User: How can a small protein grip an exposed strand edge, where backbone groups need hydrogen bonds and oily side chains lie close to charged ones? My target is the nuclear pore targeting domain of Nup116p from Ascoidea rubescens, and I have a 79-residue minibinder.

Target: MKLLSVENFTVGRKGYGKIEFKVPVDLSVFSSYSEIAGNKIVFSKQACNVYPNEDEKPPVGEGFNVPARVTLENCFPVLSKEIITDPTHPIVKPHITKLHLMKNTKFESYDPVSGVWSFSIEHV

Starting binder: GERPARYELPPSLRAEPGRDMEVEIRVDGDYLIIDISKPDEDSFLRFPLDKNFEEAEEAVRRVAEAAGFSPAELERIPP

Structure prediction before any mutation:
């Protein structure tokens, strides 16, 4: 019963990032929580993919297709295949501009020292 | 929580081909945390305990049942 509407639910992958759902989510449909992390919600380098299998994506407002905040680690810019971790490097400003321009996201923060990038989405 | 409940999925519970999976369920302050450890991935789920469940023990039981554990294997979480 309470798993039908779980408030403030968070899914993460150590070393990669997390997603924090802003509205209650229905977890009662899963027979194993391994169906969520690594299946319906996949974190990889600088990425969070919700419903990698598009056939499983519910309508907007259902399941995990709801408003959320995503935080990704190690989102440093890359120049000529080299990761640029120097926060004063000239590429950092264009990198931040690119993060602001990511489609269907609302930029929240980027820390050039740690490479941690946070943004909000309304749906996936 | 004051005392975490821990569960380990049997090795034969390979829901995903080609891997072993270990699941730990614990209470950390006001959160119920499910740690899912695979050979190449450490994932977690986090629930605010006092907002999503009436009793910590019931929350652990329900999560453990969803993960495939026997309810009799659950360690009681203090109120």
């Amino acid at each position: 019963m309470k798993l039908l509407s779980v408030e403030n639910f968070t899914v993460g992958r150590k070393g990669y990032g997390k997603i924090e759902f802003k509205v209650p989510v229905d977890l009662s449909v899963f027979s194993s929580y391994s169906e969520i992390a690594g299946n319906k919600i996949v974190f990889s380098k600088q990425a969070c993919n919700v419903y990698p299998n598009e056939d499983e994506k519910p309508p907007v407002g259902e399941g995990f297709n709801v408003p959320a905040r995503v935080t990704l680690e190690n989102c440093f810019p890359v120049l000529s295949k080299e990761i640029i971790t120097d926060p004063t490097h000239p590429i950092v400003k264009p990198h931040i501009t690119k993060l602001h321009l990511m489609k269907n996201t609302k930029f929240e923060s980027y820390d050039p020292v740690s490479g941690v990038w946070s943004f909000s989405i309304e749906h996936v | 929580g004051e005392r975490p409940a821990r569960y380990e999925l049997p090795p034969s519970l390979r829901a995903e081909p080609g891997r072993d999976m270990e699941v730990e369920i614990r209470v950390d302050g006001d959160y119920l945390i499910i740690d899912i450890s695979k050979p190449d991935e450490d994932s977690f789920l986090r629930f605010p305990l006092d907002k999503n469940f009436e009793e910590a023990e019931e929350a652990v039981r329900r999560v453990a049942e969803a993960a495939g554990f026997s309810p009799a294997e659950l360690e009681r979480i203090p109120p």

Model: It has to match backbone and side chains at once. This binder pairs its fourth strand with the target's Thr10 to Lys14 and sets a helix beside the target's Tyr33. All structures and binding effects here are computed, not measured.

User: In the binder, what about glutamate in place of Asp42 and phenylalanine in place of Ala66?

Model: Computed binding goes up, making this the parent, the best design so far and the base for further changes. Glu42 keeps its backbone bond to the target's Lys14 and adds a salt bridge, plausibly through longer reach. Ala66 touched only the target's Tyr33, while Phe66 also covers Leu3, Phe30, Ser32 and Ile36. The pose shifts, and either change could be responsible for the gain.

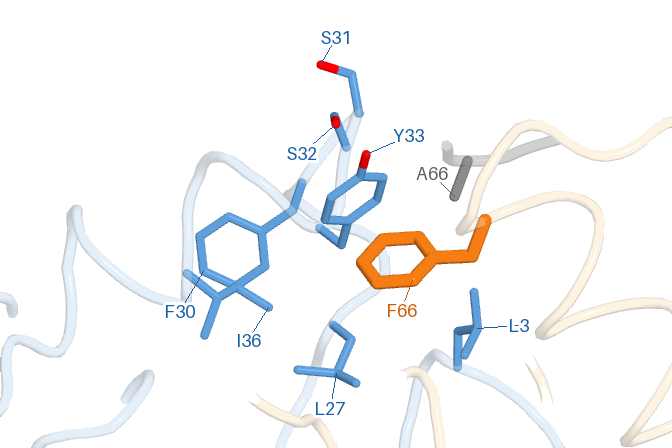
Phenylalanine in place of Ala66 near Leu3, Phe30 and Tyr33, with the old side chain gray, the new one orange and target residues blue. Only one of the repeated predictions is pictured each time, with dashes for its possible hydrogen bonds; the text follows the consensus of the predictions, so the two can differ.

User: Tyrosine in place of Phe47, with tryptophan in place of Pro48?

Model: The predicted effect is strongly negative, so the parent stays. Phe47 lay against the target's Phe9 and Leu27, and Pro48 against its Glu7. Now the binder cannot be placed reliably, perhaps because the larger side chains crowd this end of the strand.

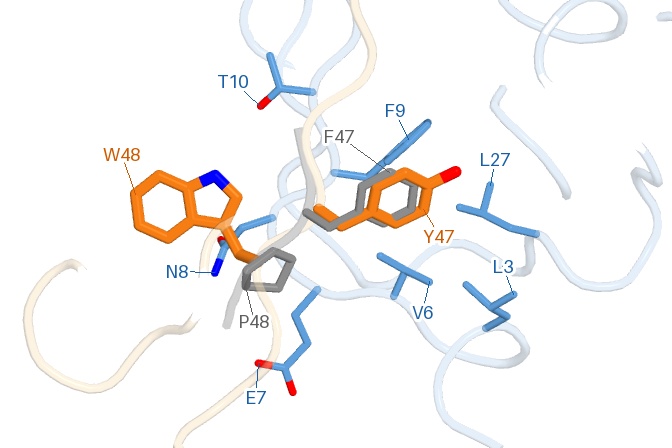
Tyrosine in place of Phe47 and tryptophan in place of Pro48, near target Glu7, Phe9 and Leu27.

User: Arginine in place of Glu16 and tryptophan in place of Ser43?

Model: This design is more likely to bind, by the model, and becomes the parent. Ser43 only grazed the target, whereas Trp43 spreads over its Val11, Arg13, Ala37, Gly38, Val42 and Phe43 as the pose shifts. Position 16 has no lasting contact either way, so the broad ring is the likelier cause, though it is not tested alone.

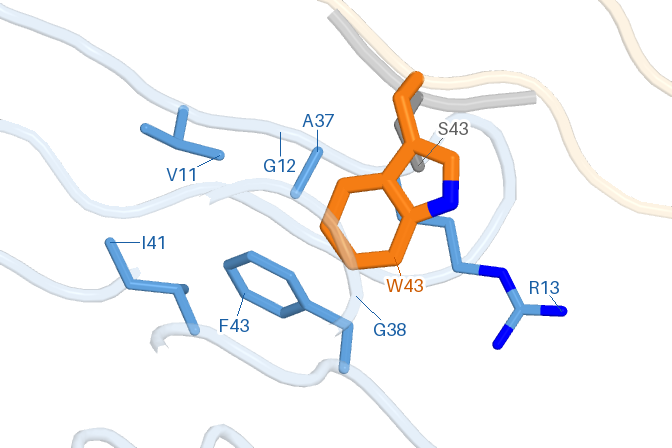
Tryptophan in place of Ser43, near target Val11, Arg13, Ala37 and Phe43.

User: Aspartate in place of the binder's Ile36, and asparagine in place of Leu45?

Model: Computed binding goes down sharply, and both are dropped. Asp36 still touches the target's Tyr33 and adds a hydrogen bond to it, while Asn45 keeps leucine's neighbors, the target's Phe9 and Tyr33. Burying polar groups against these rings probably costs more than that bond repays.

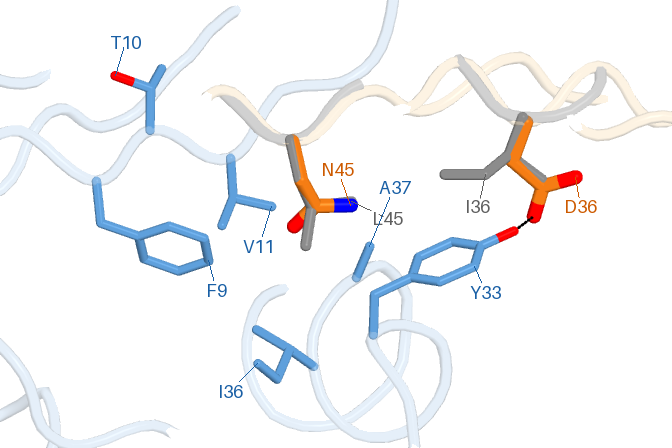
Aspartate in place of Ile36 and asparagine in place of Leu45, near target Phe9 and Tyr33.

User: Leucine in place of Pro78?

Model: It is predicted to boost binding and is carried forward. Neither residue holds a contact with the target. The binder's Arg62 newly touches the target's Lys2, but that hardly explains the gain.

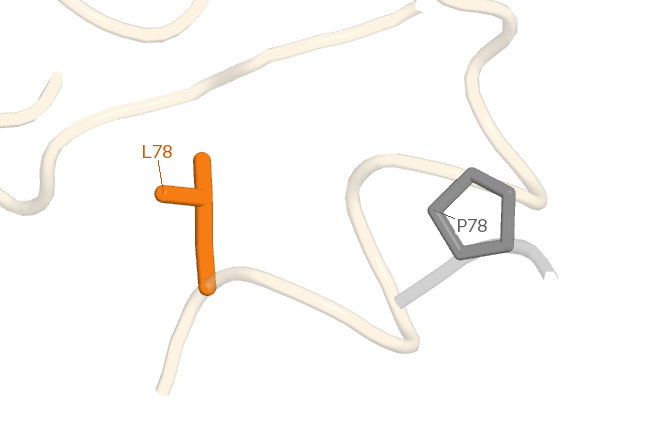
Leucine in place of Pro78, with the old binder overlaid on the new pose and no target residue close enough to draw.

User: Alanine in place of Leu45 and serine in place of Ala67?

Model: The design is far less likely to bind, by the model, and the parent stands. Ala45 still meets the target's Tyr33 but no longer reaches its Phe9, and Ser67 loses alanine's faint touch on Tyr33. A gap left by the leucine is a plausible cause.

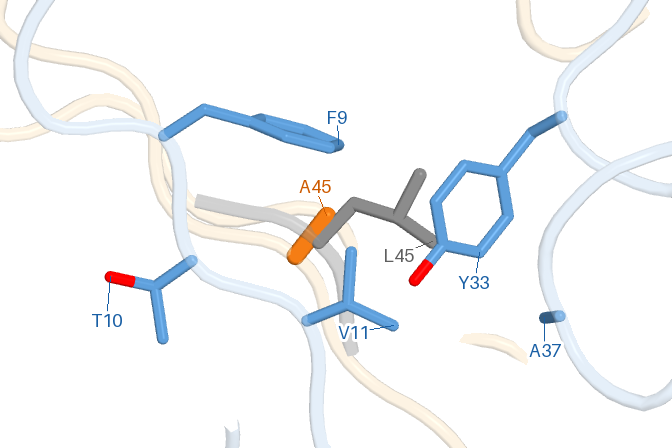
Alanine in place of Leu45, near target Phe9 and Tyr33.

User: Glutamine in place of Arg46?

Model: The predicted effect is negative, so arginine stays. Arg46 rested on the target's Thr10, hydrogen-bonded to it and formed a salt bridge with its Glu20, despite the like charge of nearby Lys18. Gln46 keeps only the backbone bond to Thr10. The lost packing or lost charge may matter.

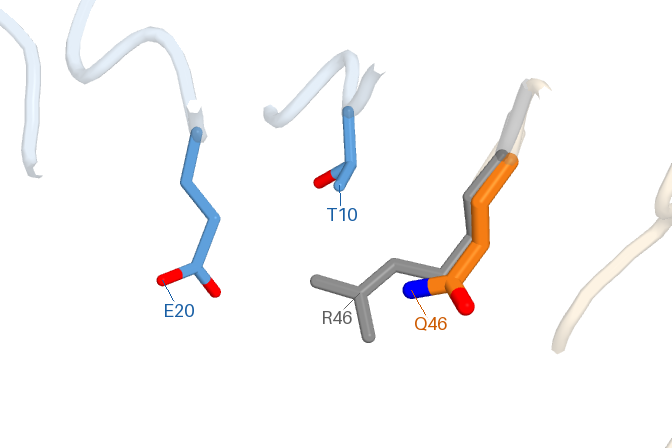
Glutamine in place of Arg46, near target Thr10 and Glu20.

User: Lysine in place of Arg46, with leucine in place of Phe66?

Model: Computed binding is about level, and the parent is retained. Lys46 keeps the backbone bond and packing on the target's Thr10 without bridging to Glu20, so that bridge appears dispensable. Leu66 covers less than phenylalanine but holds the target's Phe30 and Ser32 and a backbone bond to Tyr33.

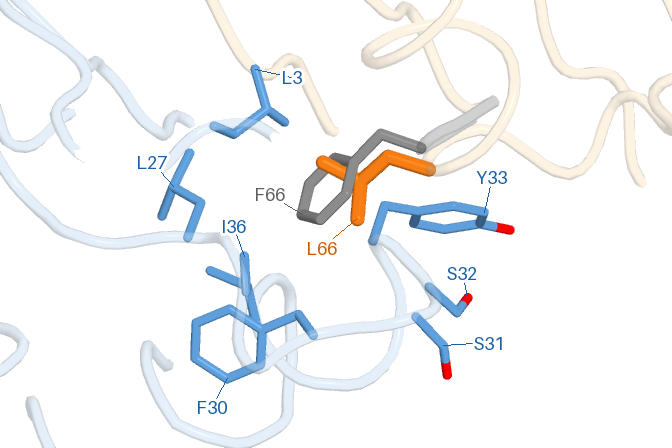
Leucine in place of Phe66, near target Phe30, Ser32 and Tyr33.

User: Leucine in place of both Pro10 and Ile25?

Model: The predicted effect is neutral, and neither is adopted. Both positions stay out of steady contact with the target. The binder's Pro48 loses the target's Val6, and Phe66 its backbone bond, at no evident cost.

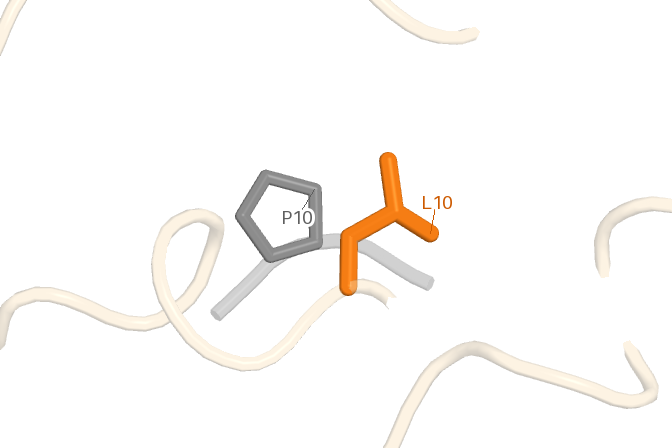
Leucine in place of Pro10, with no target residue close enough to draw.

User: Asparagine in place of Phe44 and aspartate in place of Leu45?

Model: They are predicted to diminish binding greatly and are discarded. Phe44 covered the target's Thr10, Gly12 and Lys18 and paired with Gly12's backbone, but Asn44 holds nothing. The binder adopts a different pose, with Asp45 leaving the target's Phe9 and Tyr33 to bond with its Lys93 and Thr97. The original site seems a poor home for this polar pair.

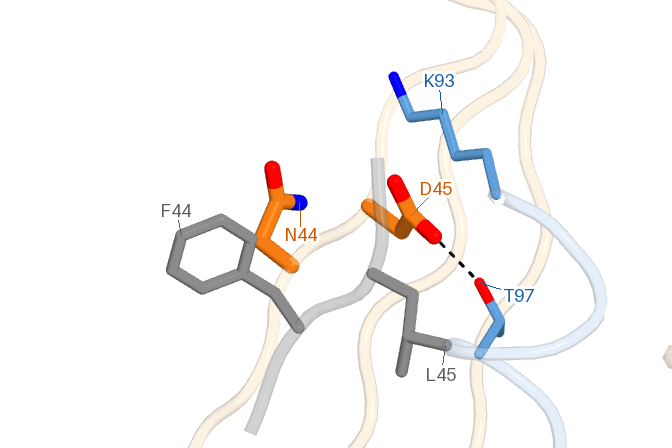
Asparagine in place of Phe44 and aspartate in place of Leu45, with target Lys93 and Thr97 and the old binder overlaid on the new pose.

User: Proline in place of both Asp50 and Phe53?

Model: The predicted effect is positive, giving a new parent. Neither position has a stable target contact before or after, though the binder's Asp40 regains a backbone hydrogen bond to the target's Arg13. Prolines might stiffen the loop and the start of the helix, but that is conjecture.

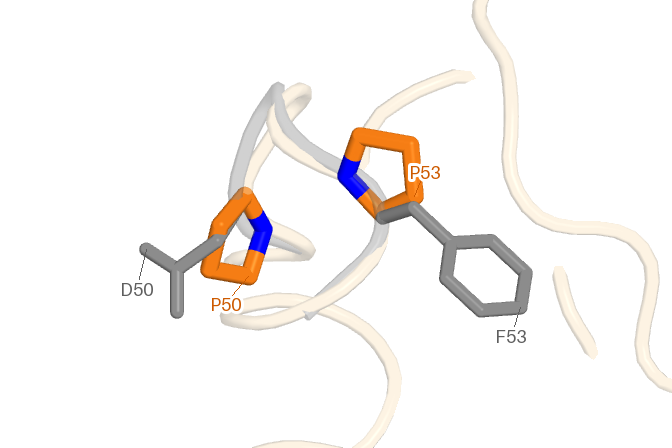
Proline in place of Asp50 and Phe53, with no target residue close enough to draw.

User: Arginine in place of Lys38 and aspartate in place of Pro48?

Model: The design is about as likely to bind, by the model, so the parent remains. Position 38 stays off the interface. Asp48 trades proline's contact with the target's Val6 and Glu7 for a hydrogen bond to its Asn8, suggesting that this edge accepts a small polar group.

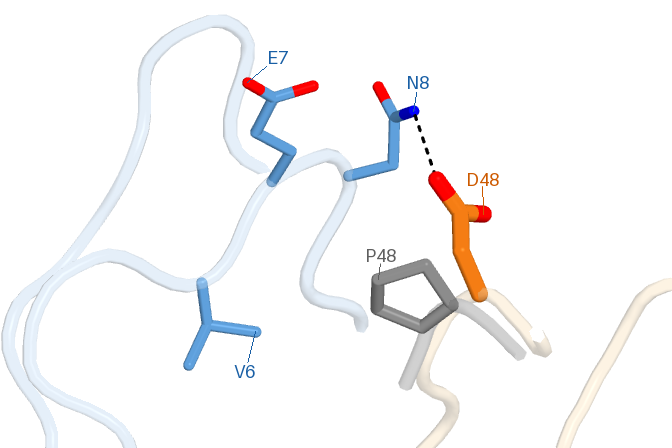
Aspartate in place of Pro48, near target Val6, Glu7 and Asn8.

User: Phenylalanine in place of the binder's Ile36, and histidine in place of Phe44?

Model: Computed binding goes down, and neither is kept. Phe36 adds the target's Ala37 to the existing Tyr33 contact. His44 stays paired with the target's Gly12 but loses Thr10 and Lys18. Its smaller, more polar ring may cover the strand less well, though Phe36 could also be at fault.

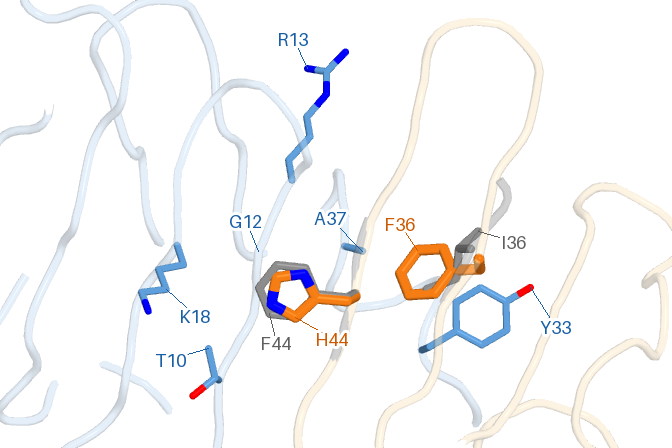
Phenylalanine in place of Ile36 and histidine in place of Phe44, near target Thr10, Gly12, Lys18 and Tyr33.

User: Leucine in place of Phe47 and tyrosine in place of Phe66?

Model: The pair is predicted to diminish binding and is set aside. Leu47 keeps the target's Phe9 but swaps Leu27 for Val6. Tyr66 loses the target's Ile36, and its backbone bonding moves from Tyr33 to Ser32. Shorter reach at 47 or an awkward hydroxyl at 66 could explain it.

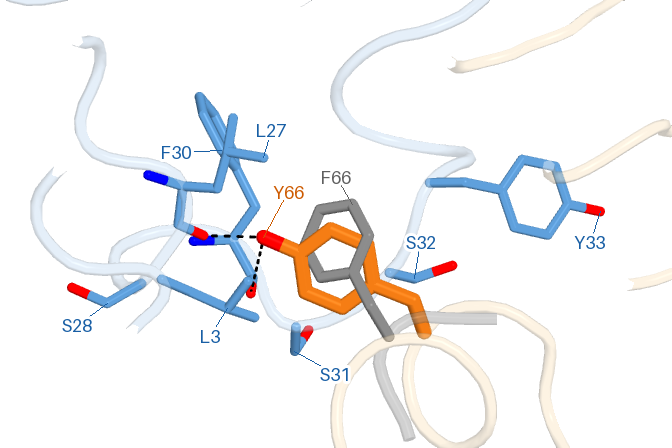
Tyrosine in place of Phe66, near target Leu3, Phe30, Ser32 and Tyr33.

User: Phenylalanine in place of Trp43 and valine in place of Phe44?

Model: This design is less likely to bind, by the model, and the parent holds. The smaller ring at 43 loses the target's Val11, Val42 and Phe43, while Val44 retains only the backbone bond to Gly12. A new salt bridge from the binder's Glu41 to the target's Arg13 apparently cannot offset the lost coverage.

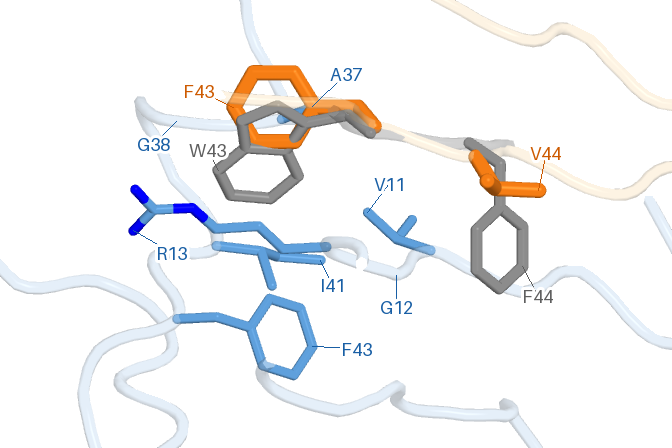
Phenylalanine in place of Trp43 and valine in place of Phe44, near target Val11, Gly12, Arg13 and Phe43.

User: Glutamine in place of Met21 and tyrosine in place of Glu58?

Model: Computed binding barely moves, so the parent stays. Gln21 touches the target's Tyr33 as methionine did and adds a hydrogen bond, perhaps no better than those it could make with water. Position 58 makes no lasting contact in either form.

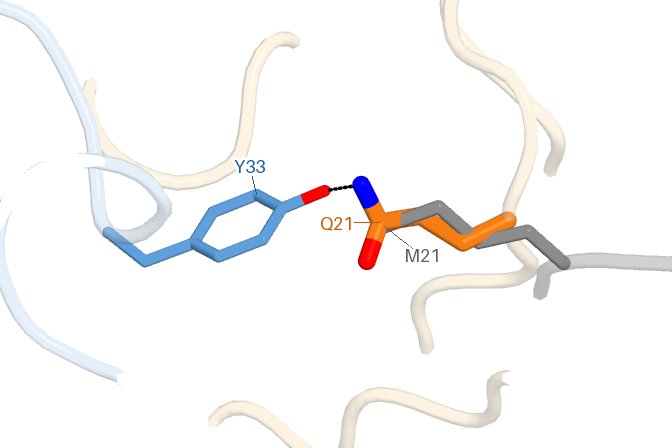
Glutamine in place of Met21, beside target Tyr33.

User: Aspartate in place of Glu41 and arginine in place of Leu45?

Model: The predicted effect is severely negative, and both are rejected. No reliable pose emerges. Glu41 only brushed the target's Arg13, whereas Leu45 sat against its Phe9 and Tyr33, so a long charged side chain at 45 is the stronger suspect.

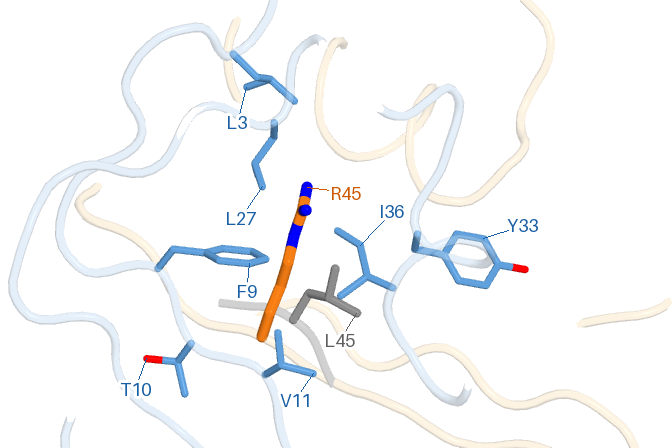
Arginine in place of Leu45, overlaid on the parent's pose near target Phe9, Val11 and Tyr33.

User: Arginine in place of Glu41?

Model: Computed binding goes down, and glutamate stays. Arg41 also just brushes the target's Arg13, but now with like charge. Repulsion may explain why the binder's Asp40 loses its bond to Arg13, while its Met21 and Phe44 lose the target's Tyr33 and Lys18, respectively.

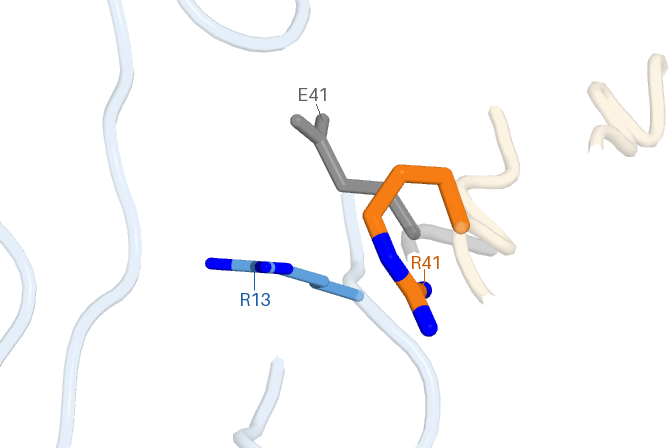
Arginine in place of Glu41, beside target Arg13.

User: Which design comes out best, and what does this target want?

Model: The best carries Arg16, Glu42, Trp43, Pro50, Pro53, Phe66 and Leu78. It is far more likely to bind than the starting design, by the model, and its interface is predicted with confidence.

Final binder: GERPARYELPPSLRARPGRDMEVEIRVDGDYLIIDISKPDEEWFLRFPLPKNPEEAEEAVRRVAEFAGFSPAELERILP

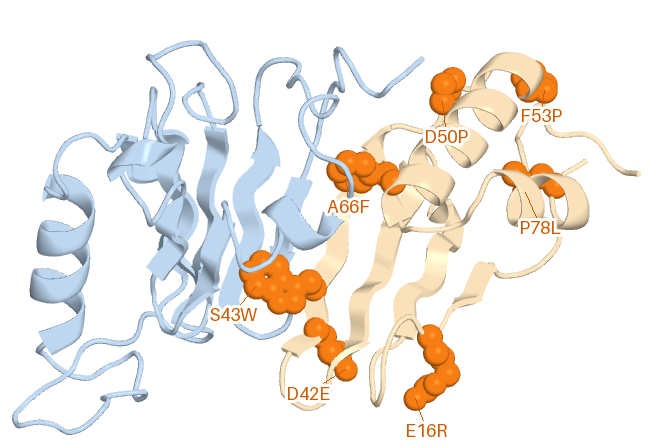
The final complex, with the target pale blue, the binder pale orange and side chains that differ from the start as orange spheres.

The predictions favor a strand whose positions 42, 44 and 46 pair with the backbone of the target's Lys14, Gly12 and Thr10. On that strand they favor glutamate at 42, tryptophan at 43, phenylalanine at 44 and 47, leucine at 45, and arginine or possibly lysine at 46. From the helix, phenylalanine or possibly leucine at 66 suits the patch around the target's Phe30 and Tyr33.

They disfavor smaller side chains at 43 and 44, added bulk at 47 and 48, arginine at 41 and glutamine at 46, although only the last two are tested alone. The most consistent warning concerns position 45: every design with a small, polar or charged residue there, always alongside another change, has much weaker predicted binding.